Minibinder recognition of a rubrerythrin diiron-binding domain-containing protein

The target is a rubrerythrin diiron-binding domain-containing protein from Pseudodesulfovibrio.

Target sequence: MSTMSEPNTLGALLDLVARLEDAALGFYAELRERCPDSPEAAELLSAIMDDERLHARTVRDISASLPEFSRQTAVPSDIIERMEQTLEFVQSRDEELFASPDATCAAIERIESMEFDVVLSLVNVPEVEFDFTGQYVRNQAVDHTNKVYRLLRSLG

Starting binder sequence: MSEIEKLLEEAKKEGSFEALLRAIPLVYKPARKEIIENYKKLTDEEISEIVNDLFDEIEEAKKEYFQ

Structure prediction before any mutation:
């Protein structure tokens, strides 16, 4: 039996996080195409998209570096289900997500919440190296959060 | 007892990554709510302070539970 048939593991969670980062990249790219002439928003979206590319690569590198035993660590099924639901939400690219500044802000907050919640959890897992990841994650969290909220101010 | 300490204490009692994975997002939600409700009035420096304070609070709570 393949270990890939065990969906509620740390490995499965990391794969979903990386896919969410890719989906967030696509969402921000769509938002950038829909933004009218706003050089500030375009620059912020480009920088946020670079962050999402970096996040996806980082999570995949972490996933690839984990011992198989660590990848099989159990994760609650409801966390996996919430992540899957968020991924489907972001990938839908529903027109309503872009219909008003309030709808767009809510979508961004949902995306960023799930990404941030999981990243914070990862810095506290003993099986993941925290010396580099912990400081890197804090710096990324501060810088990324500021860019996201600068974007939200520019849209409203 | 702070909300972080309560959640980490529950994680320690269960002795599991699973409990920790549930606890940290619940602690972060109030800080995120403060930012989302006030970001039009908050400066970049104030937002940075809120995020850094959250990380500091988590690190302090971790030290208490892992000493």
């Amino acid at each position: 039996m393949s270990t890939m048939s065990e969906p509620n593991t740390l490995g499965a969670l990391l794969d979903l996080v990386a896919r969410l980062e890719d989906a967030a990249l696509g969402f921000y790219a769509e938002l950038r195409e829909r933004c009218p002439d706003s050089p500030e928003a375009a620059e912020l979206l480009s920088a946020i998209m670079d962050d999402e590319r970096l996040h996806a690569r980082t999570v995949r590198d972490i996933s690839a570096s984990l011992p198989e035993f660590s990848r099989q660590t159990a994760v609650p099924s409801d966390i996996i289900e919430r992540m899957e639901q968020t991924l489907e939400f972001v990938q839908s690219r529903d027109e309503e997500l872009f219909a008003s500044p309030d709808a767009t802000c809510a979508a961004i907050e949902r995306i960023e919440s799930m990404e941030f919640d999981v990243v914070l959890s990862l810095v506290n897992v003993p099986e993941v190296e925290f010396d580099f990841t912990g400081q890197y994650v804090r710096n990324q969290a501060v810088d990324h959060t500021n860019k996201v909220y600068r974007l939200l101010r520019s849209l409203g | 007892m702070s909300e972080i300490e309560k959640l980490l204490e529950e994680a320690k009692k269960e002795g599991s990554f699973e409990a920790l994975l549930r606890a940290i997002p619940l602690v972060y939600k109030p800080a995120r709510k403060e930012i989302i409700e006030n970001y039009k009035k908050l400066t970049d420096e104030e937002i940075s302070e809120i995020v850094n304070d959250l990380f500091d609070e988590i690190e302090e709570a971790k030290k208490e539970y892992f000493q």

All structures and binding outcomes here are computed rather than measured, and may be mistaken.

Mutant 1. For E18P/D56A, the predicted outcome is a loss of binding relative to the parent, here the starting design. Proline keeps the contact that binder E18 makes with target P76, but alanine gives up the salt bridge from binder D56 to target R138. The missing charge pair is a plausible cause, although proline may also strain the binder's second helix.

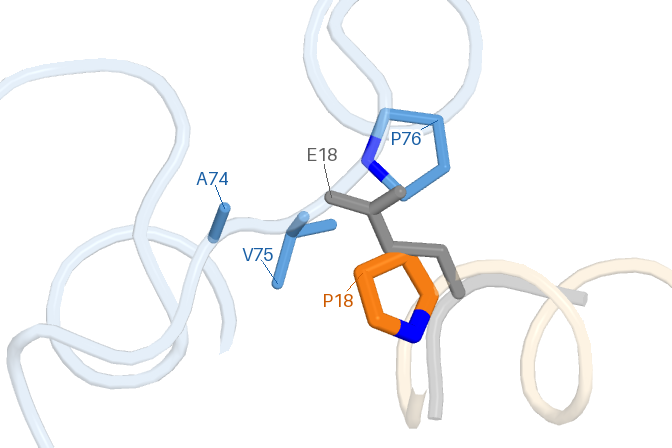
E18P beside target A74, V75 and P76, with the old side chain gray, the new one orange and target residues blue. Only one of the repeated predictions is pictured each time, with dashes for its possible hydrogen bonds; the text goes by what most predictions agree on, which may be fewer bonds.

Mutant 2. R32H/I36L merits attention because it is predicted to impair binding. Binder R32, in the second helix, forms a salt bridge with target D117, whereas the shorter, mostly neutral histidine rests against target S113. Leucine at 36 sits more firmly on target E109 than isoleucine does, apparently without making up for the lost bridge.

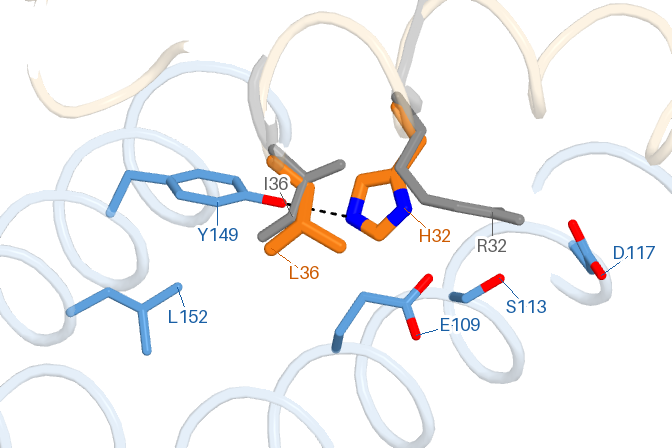
R32H/I36L with target E109, S113, D117 and Y149.

Mutant 3. Following I24M/I47Y, the binder is expected to bind far less tightly. In the parent, I24 lies against target L120 and N124, and I47, in the third helix, against target Y149. The mutant cannot be placed reliably on the target, so crowding by the larger tyrosine is only a conjecture.

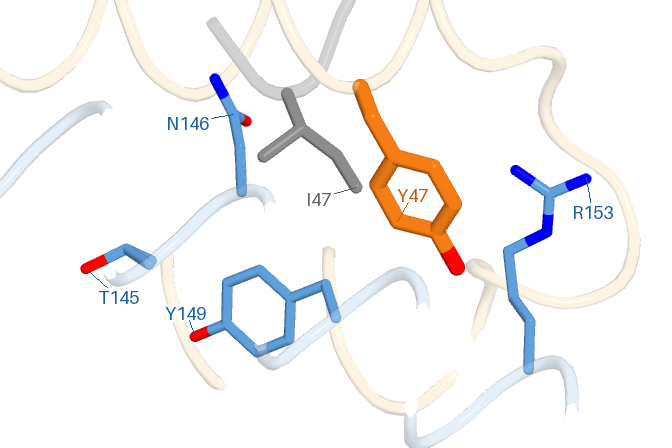
I47Y with target T145, N146, Y149 and R153.

Mutant 4. Given I35L/I47A, the mutant is expected to fall far short of the parent. Both binder isoleucines meet target Y149, from different helices. No dependable complex emerges, but reshaping one side chain and truncating the other may dismantle the nonpolar seat for that ring.

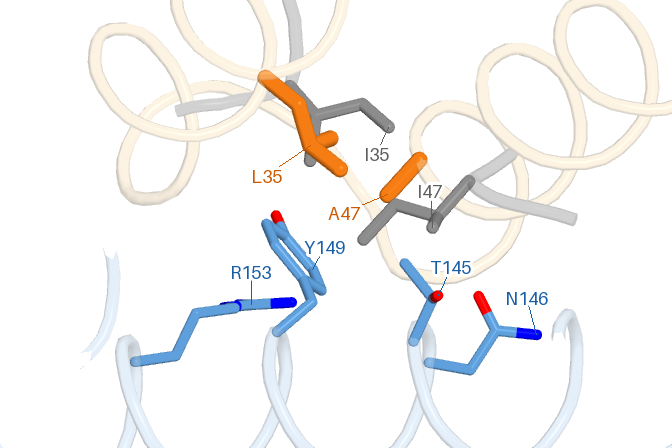
I35L/I47A with target T145, N146, Y149 and R153.

Mutant 5. If the binder carries F17M/E18I, it is predicted to bind about as well as before. Methionine retains the contacts of binder F17 with target T73 and V125 but loses L10 and V75. Isoleucine at 18 extends from target P76 to A74 and V75. The changes may offset each other, and the starting design remains the parent.

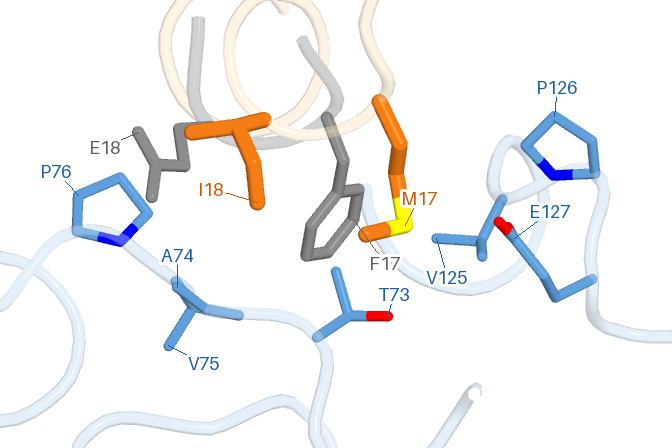
F17M/E18I with target T73, A74, V75, P76 and V125.

Mutant 6. The D44Q/D56L form has a much weaker predicted grip on the target. In the parent's third helix, D44 pairs with target R150 and R153, and D56 with target R138. The mutant's position is uncertain, but removing both carboxylates presumably deprives these arginines of their partners.

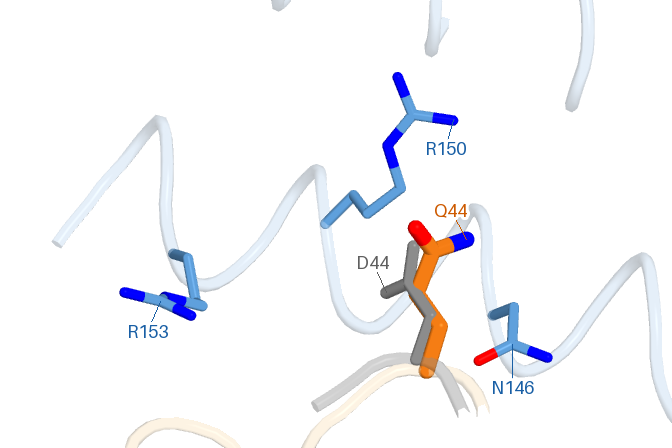
D44Q with target N146, R150 and R153.

Mutant 7. For I36T/F55Y, the predicted outcome is a gain over the parent. Binder I36 only grazes target E109 and Y149, whereas threonine rests on E109 and hydrogen-bonds to Y149. Tyrosine at 55 keeps target V137, R138 and A141 but leaves F116 and L120, and binder P25 loses its contact with target D117. The new hydrogen bond may outweigh these losses, though neither mutation is tested alone. This mutant becomes the parent.

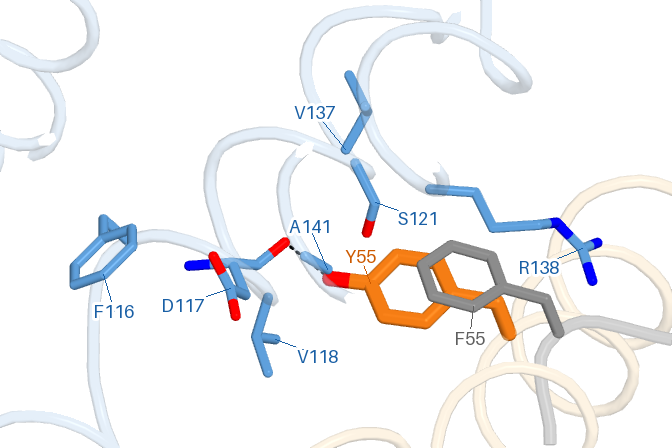
F55Y with target F116, V137, R138 and A141.

Mutant 8. D44W/V51M is of interest because it greatly impairs modelled binding. Tryptophan touches target N146 and R150 but cannot reproduce the aspartate's salt bridges to R150 and R153. Methionine at 51 keeps target T145 while losing A141 and V142. Binder I47 also shifts from target Y149 to N146, suggesting that the added bulk displaces the third helix.

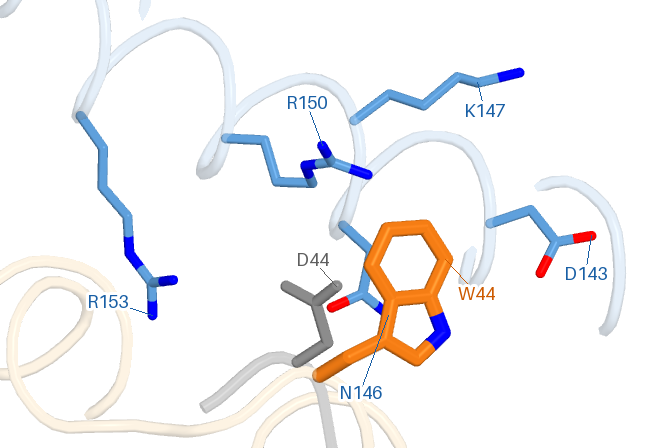
D44W with target D143, N146, K147, R150 and R153.

Mutant 9. Following R22I/I47V, binding is predicted to be far weaker. Binder R22 lies on target P76 and pairs with D78, a bridge isoleucine cannot form, while valine shortens the side chain facing target Y149. Without a trustworthy model of the complex, the loss cannot be traced to either site.

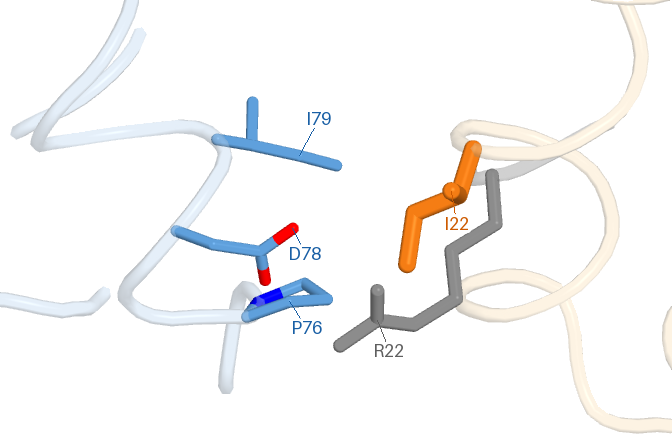
R22I, with the mutant laid onto the parent's pose, beside target P76, D78 and I79.

Mutant 10. Given Y39E/Y55D, the mutant is expected to bind far more weakly than the parent. Binder Y39 covers target Y149, L152 and R153, and binder Y55 covers target V137, R138 and A141. The new contacts are unresolved, but acids seem poor substitutes for these broad rings, even with arginines nearby.

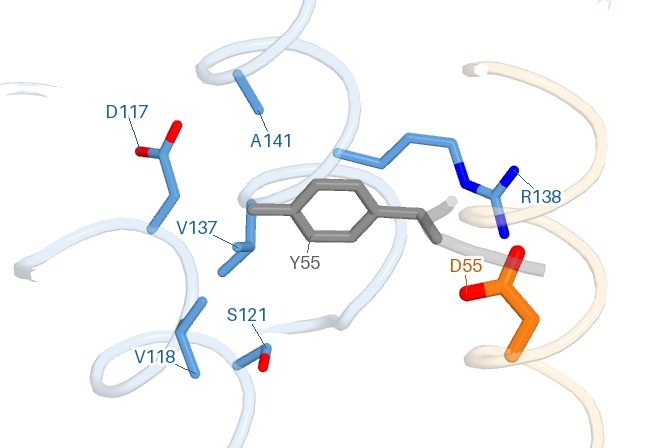
Y55D, with the mutant laid onto the parent's pose, beside target V137, R138 and A141.

Mutant 11. If the binder carries I35K/I58N, it is predicted to bind much worse. Binder I35 leans on target Y149, whereas lysine merely brushes target E109, and the binder adopts a different pose. Position 58 has no persistent target contact in either design. A charge at a nonpolar site may be responsible, though asparagine could also destabilize the third helix.

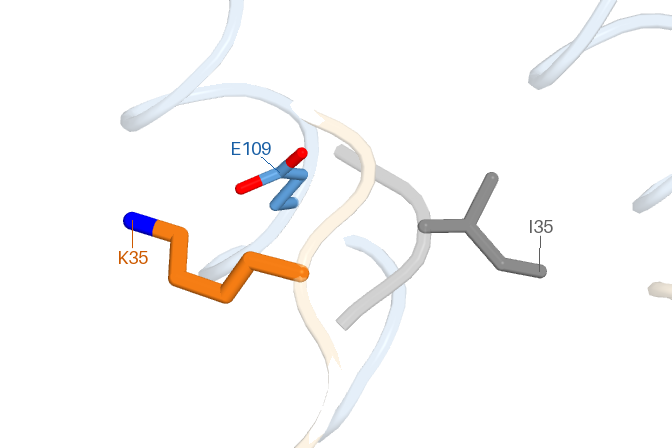
I35K, with the parent laid onto the mutant's pose, near target E109.

Mutant 12. The D44F/Y55F form is computed to hold the target far less tightly. Phenylalanine at 44 lies against target N146, R150 and R153, but the salt bridges are gone. Position 55 exchanges target V137 for L120, and binder I47 loses target Y149. Since the starting design accommodates F55, the loss of the aspartate is the likelier main cause.

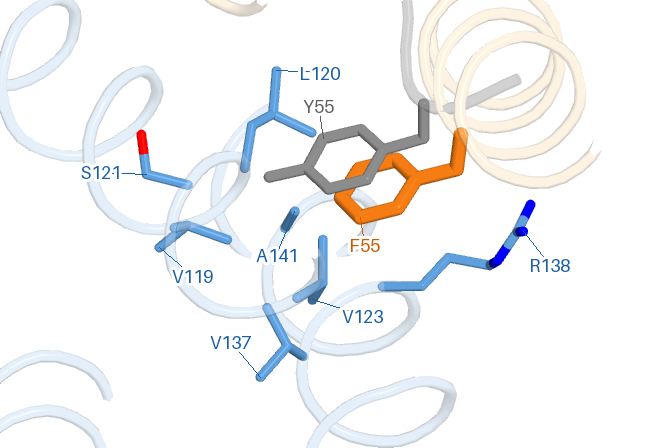
Y55F with target L120, V137, R138 and A141.

Mutant 13. For E18R/Y55L, the predicted outcome is a loss against the parent. Arginine moves the contact of binder position 18 from target P76 to A74. Leucine at 55 keeps target R138 and reaches L120 but relinquishes V137 and A141, which suggests that it covers this patch less well than a ring.

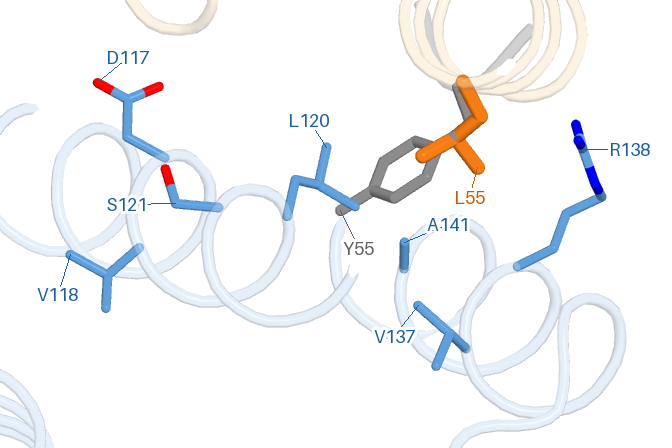
Y55L with target L120, V137, R138 and A141.

Mutant 14. D44W/Y65R deserves notice because it sharply reduces predicted binding. No reliable arrangement of the complex is found. Binder Y65, near the end of the third helix, has no lasting target contact in the parent, so suspicion falls again on removing the bridges from binder D44 to target R150 and R153.

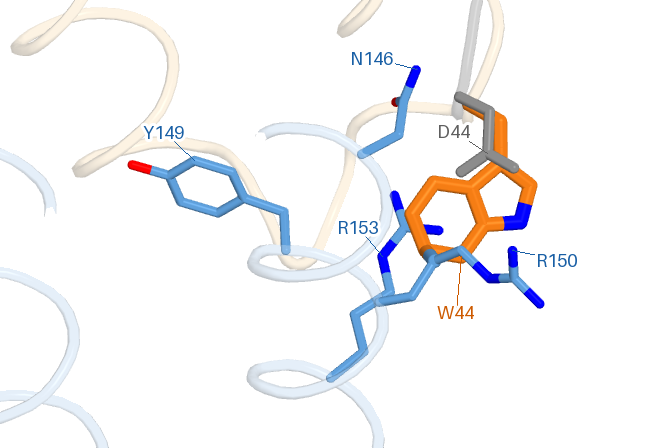
D44W with target N146, Y149, R150 and R153.

Mutant 15. Following L21M/P25D, the binder is expected to bind more tightly. Binder L21 touches target V75 and I79, while the flexible methionine reaches L13, V75 and P76. Binder P25 scarcely meets target R82, whereas aspartate forms a salt bridge with it and rests on I79, despite the like charge of target D117 nearby. Removing a proline may also steady the second helix. The contributions cannot be separated, and both mutations pass into the new parent.

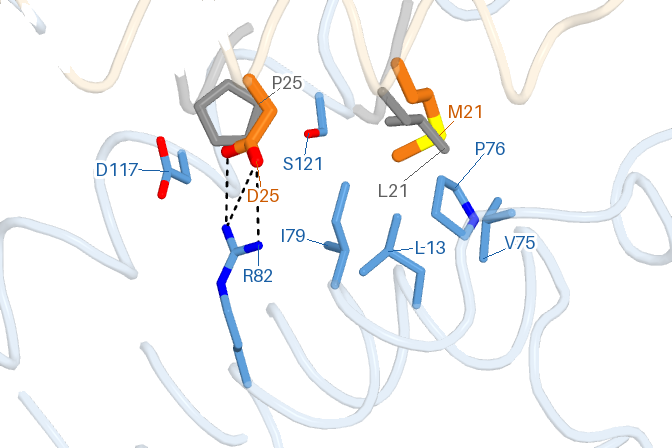
L21M/P25D with target L13, V75, P76, I79, R82 and D117.

Mutant 16. Given R32G/I47S, the mutant is expected to trail the parent by a wide margin. Binder R32 now lies against target E112 and Y149, and binder I47 also supports Y149. The mutant has no well-defined placement, but glycine and serine probably strip away packing around that ring and may weaken their helices.

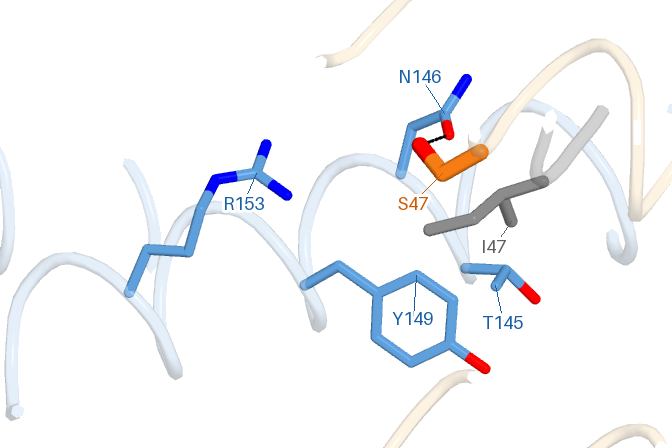
I47S with target T145, N146, Y149 and R153.

Mutant 17. If the binder carries D25P/T36I, it is predicted to bind much worse. Both mutations restore starting residues. Proline forfeits target I79 and the salt bridge to R82, while isoleucine keeps target E109 but cannot hydrogen-bond to Y149. The result supports the value of these polar interactions together, without showing which matters more.

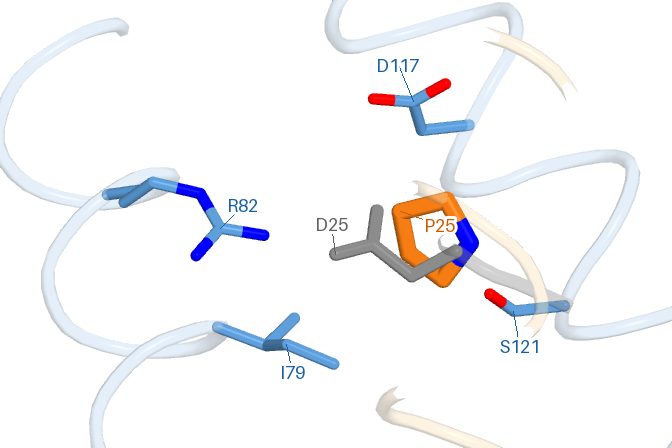
D25P with target I79, R82, D117 and S121.

Mutant 18. The R22L/Y28F form has a tighter predicted grip on the target. Leucine stays on target P76 without the arginine's bridge to D78, so that bridge appears dispensable here. Binder Y28 contacts target F116, D117 and L120, whereas phenylalanine contacts M114, D117, V118 and S121, perhaps settling more easily without a hydroxyl to accommodate. Binder F17, L20 and M21 also gain target V128, L122 and I79, respectively. Neither mutation can take sole credit, and both are kept.

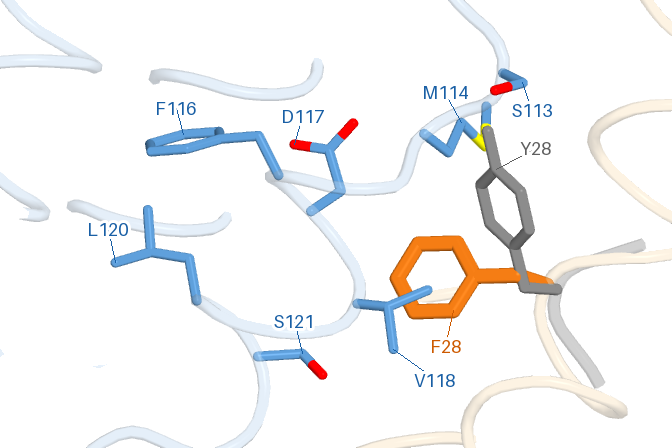
Y28F with target M114, F116, D117, V118, L120 and S121.

The best design is mutant 18, which carries L21M/R22L/P25D/Y28F/I36T/F55Y. It is predicted to bind far better than the starting design, and its interface is modelled with confidence.

Final binder sequence: MSEIEKLLEEAKKEGSFEALMLAIDLVFKPARKEITENYKKLTDEEISEIVNDLYDEIEEAKKEYFQ

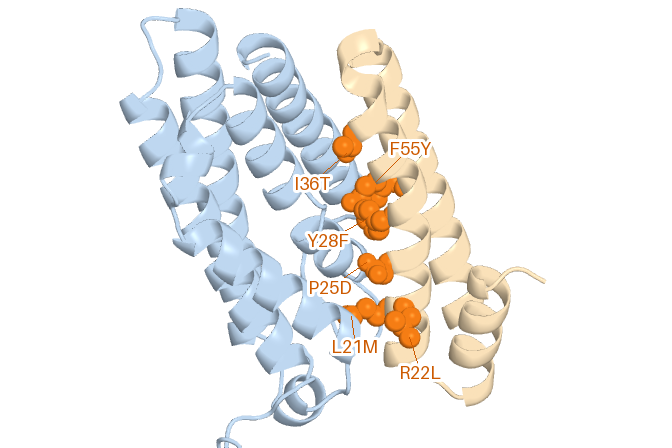
The final complex, with the target pale blue, the binder pale orange and side chains that differ from the start as orange spheres.

The predictions favor a binder whose second and third helices combine nonpolar packing with acids placed opposite the target's arginines. Binder D44 pairs with target R150 and R153, binder D25 with target R82, and binder D56 with target R138. Around target Y149, the favored arrangement is isoleucine at binder positions 35 and 47, tyrosine at 39 and a hydrogen-bonding threonine at 36.

Elsewhere, the predictions favor aromatic rings at binder position 28, against target M114 and V118, and at 55, against target V137, R138 and A141. Hydrophobic side chains at binder positions 17, 21 and 22 suit the surface around target V75 and P76.

The changes to avoid are removing those aspartates, putting acids in place of the tyrosines at 39 and 55, and altering the size or polarity of the isoleucines beside target Y149. Every mutant that changes binder D44 or I47 is predicted to bind far worse. Because all mutations come in pairs, these recurring patterns are firmer guides than the preference inferred from any single mutant.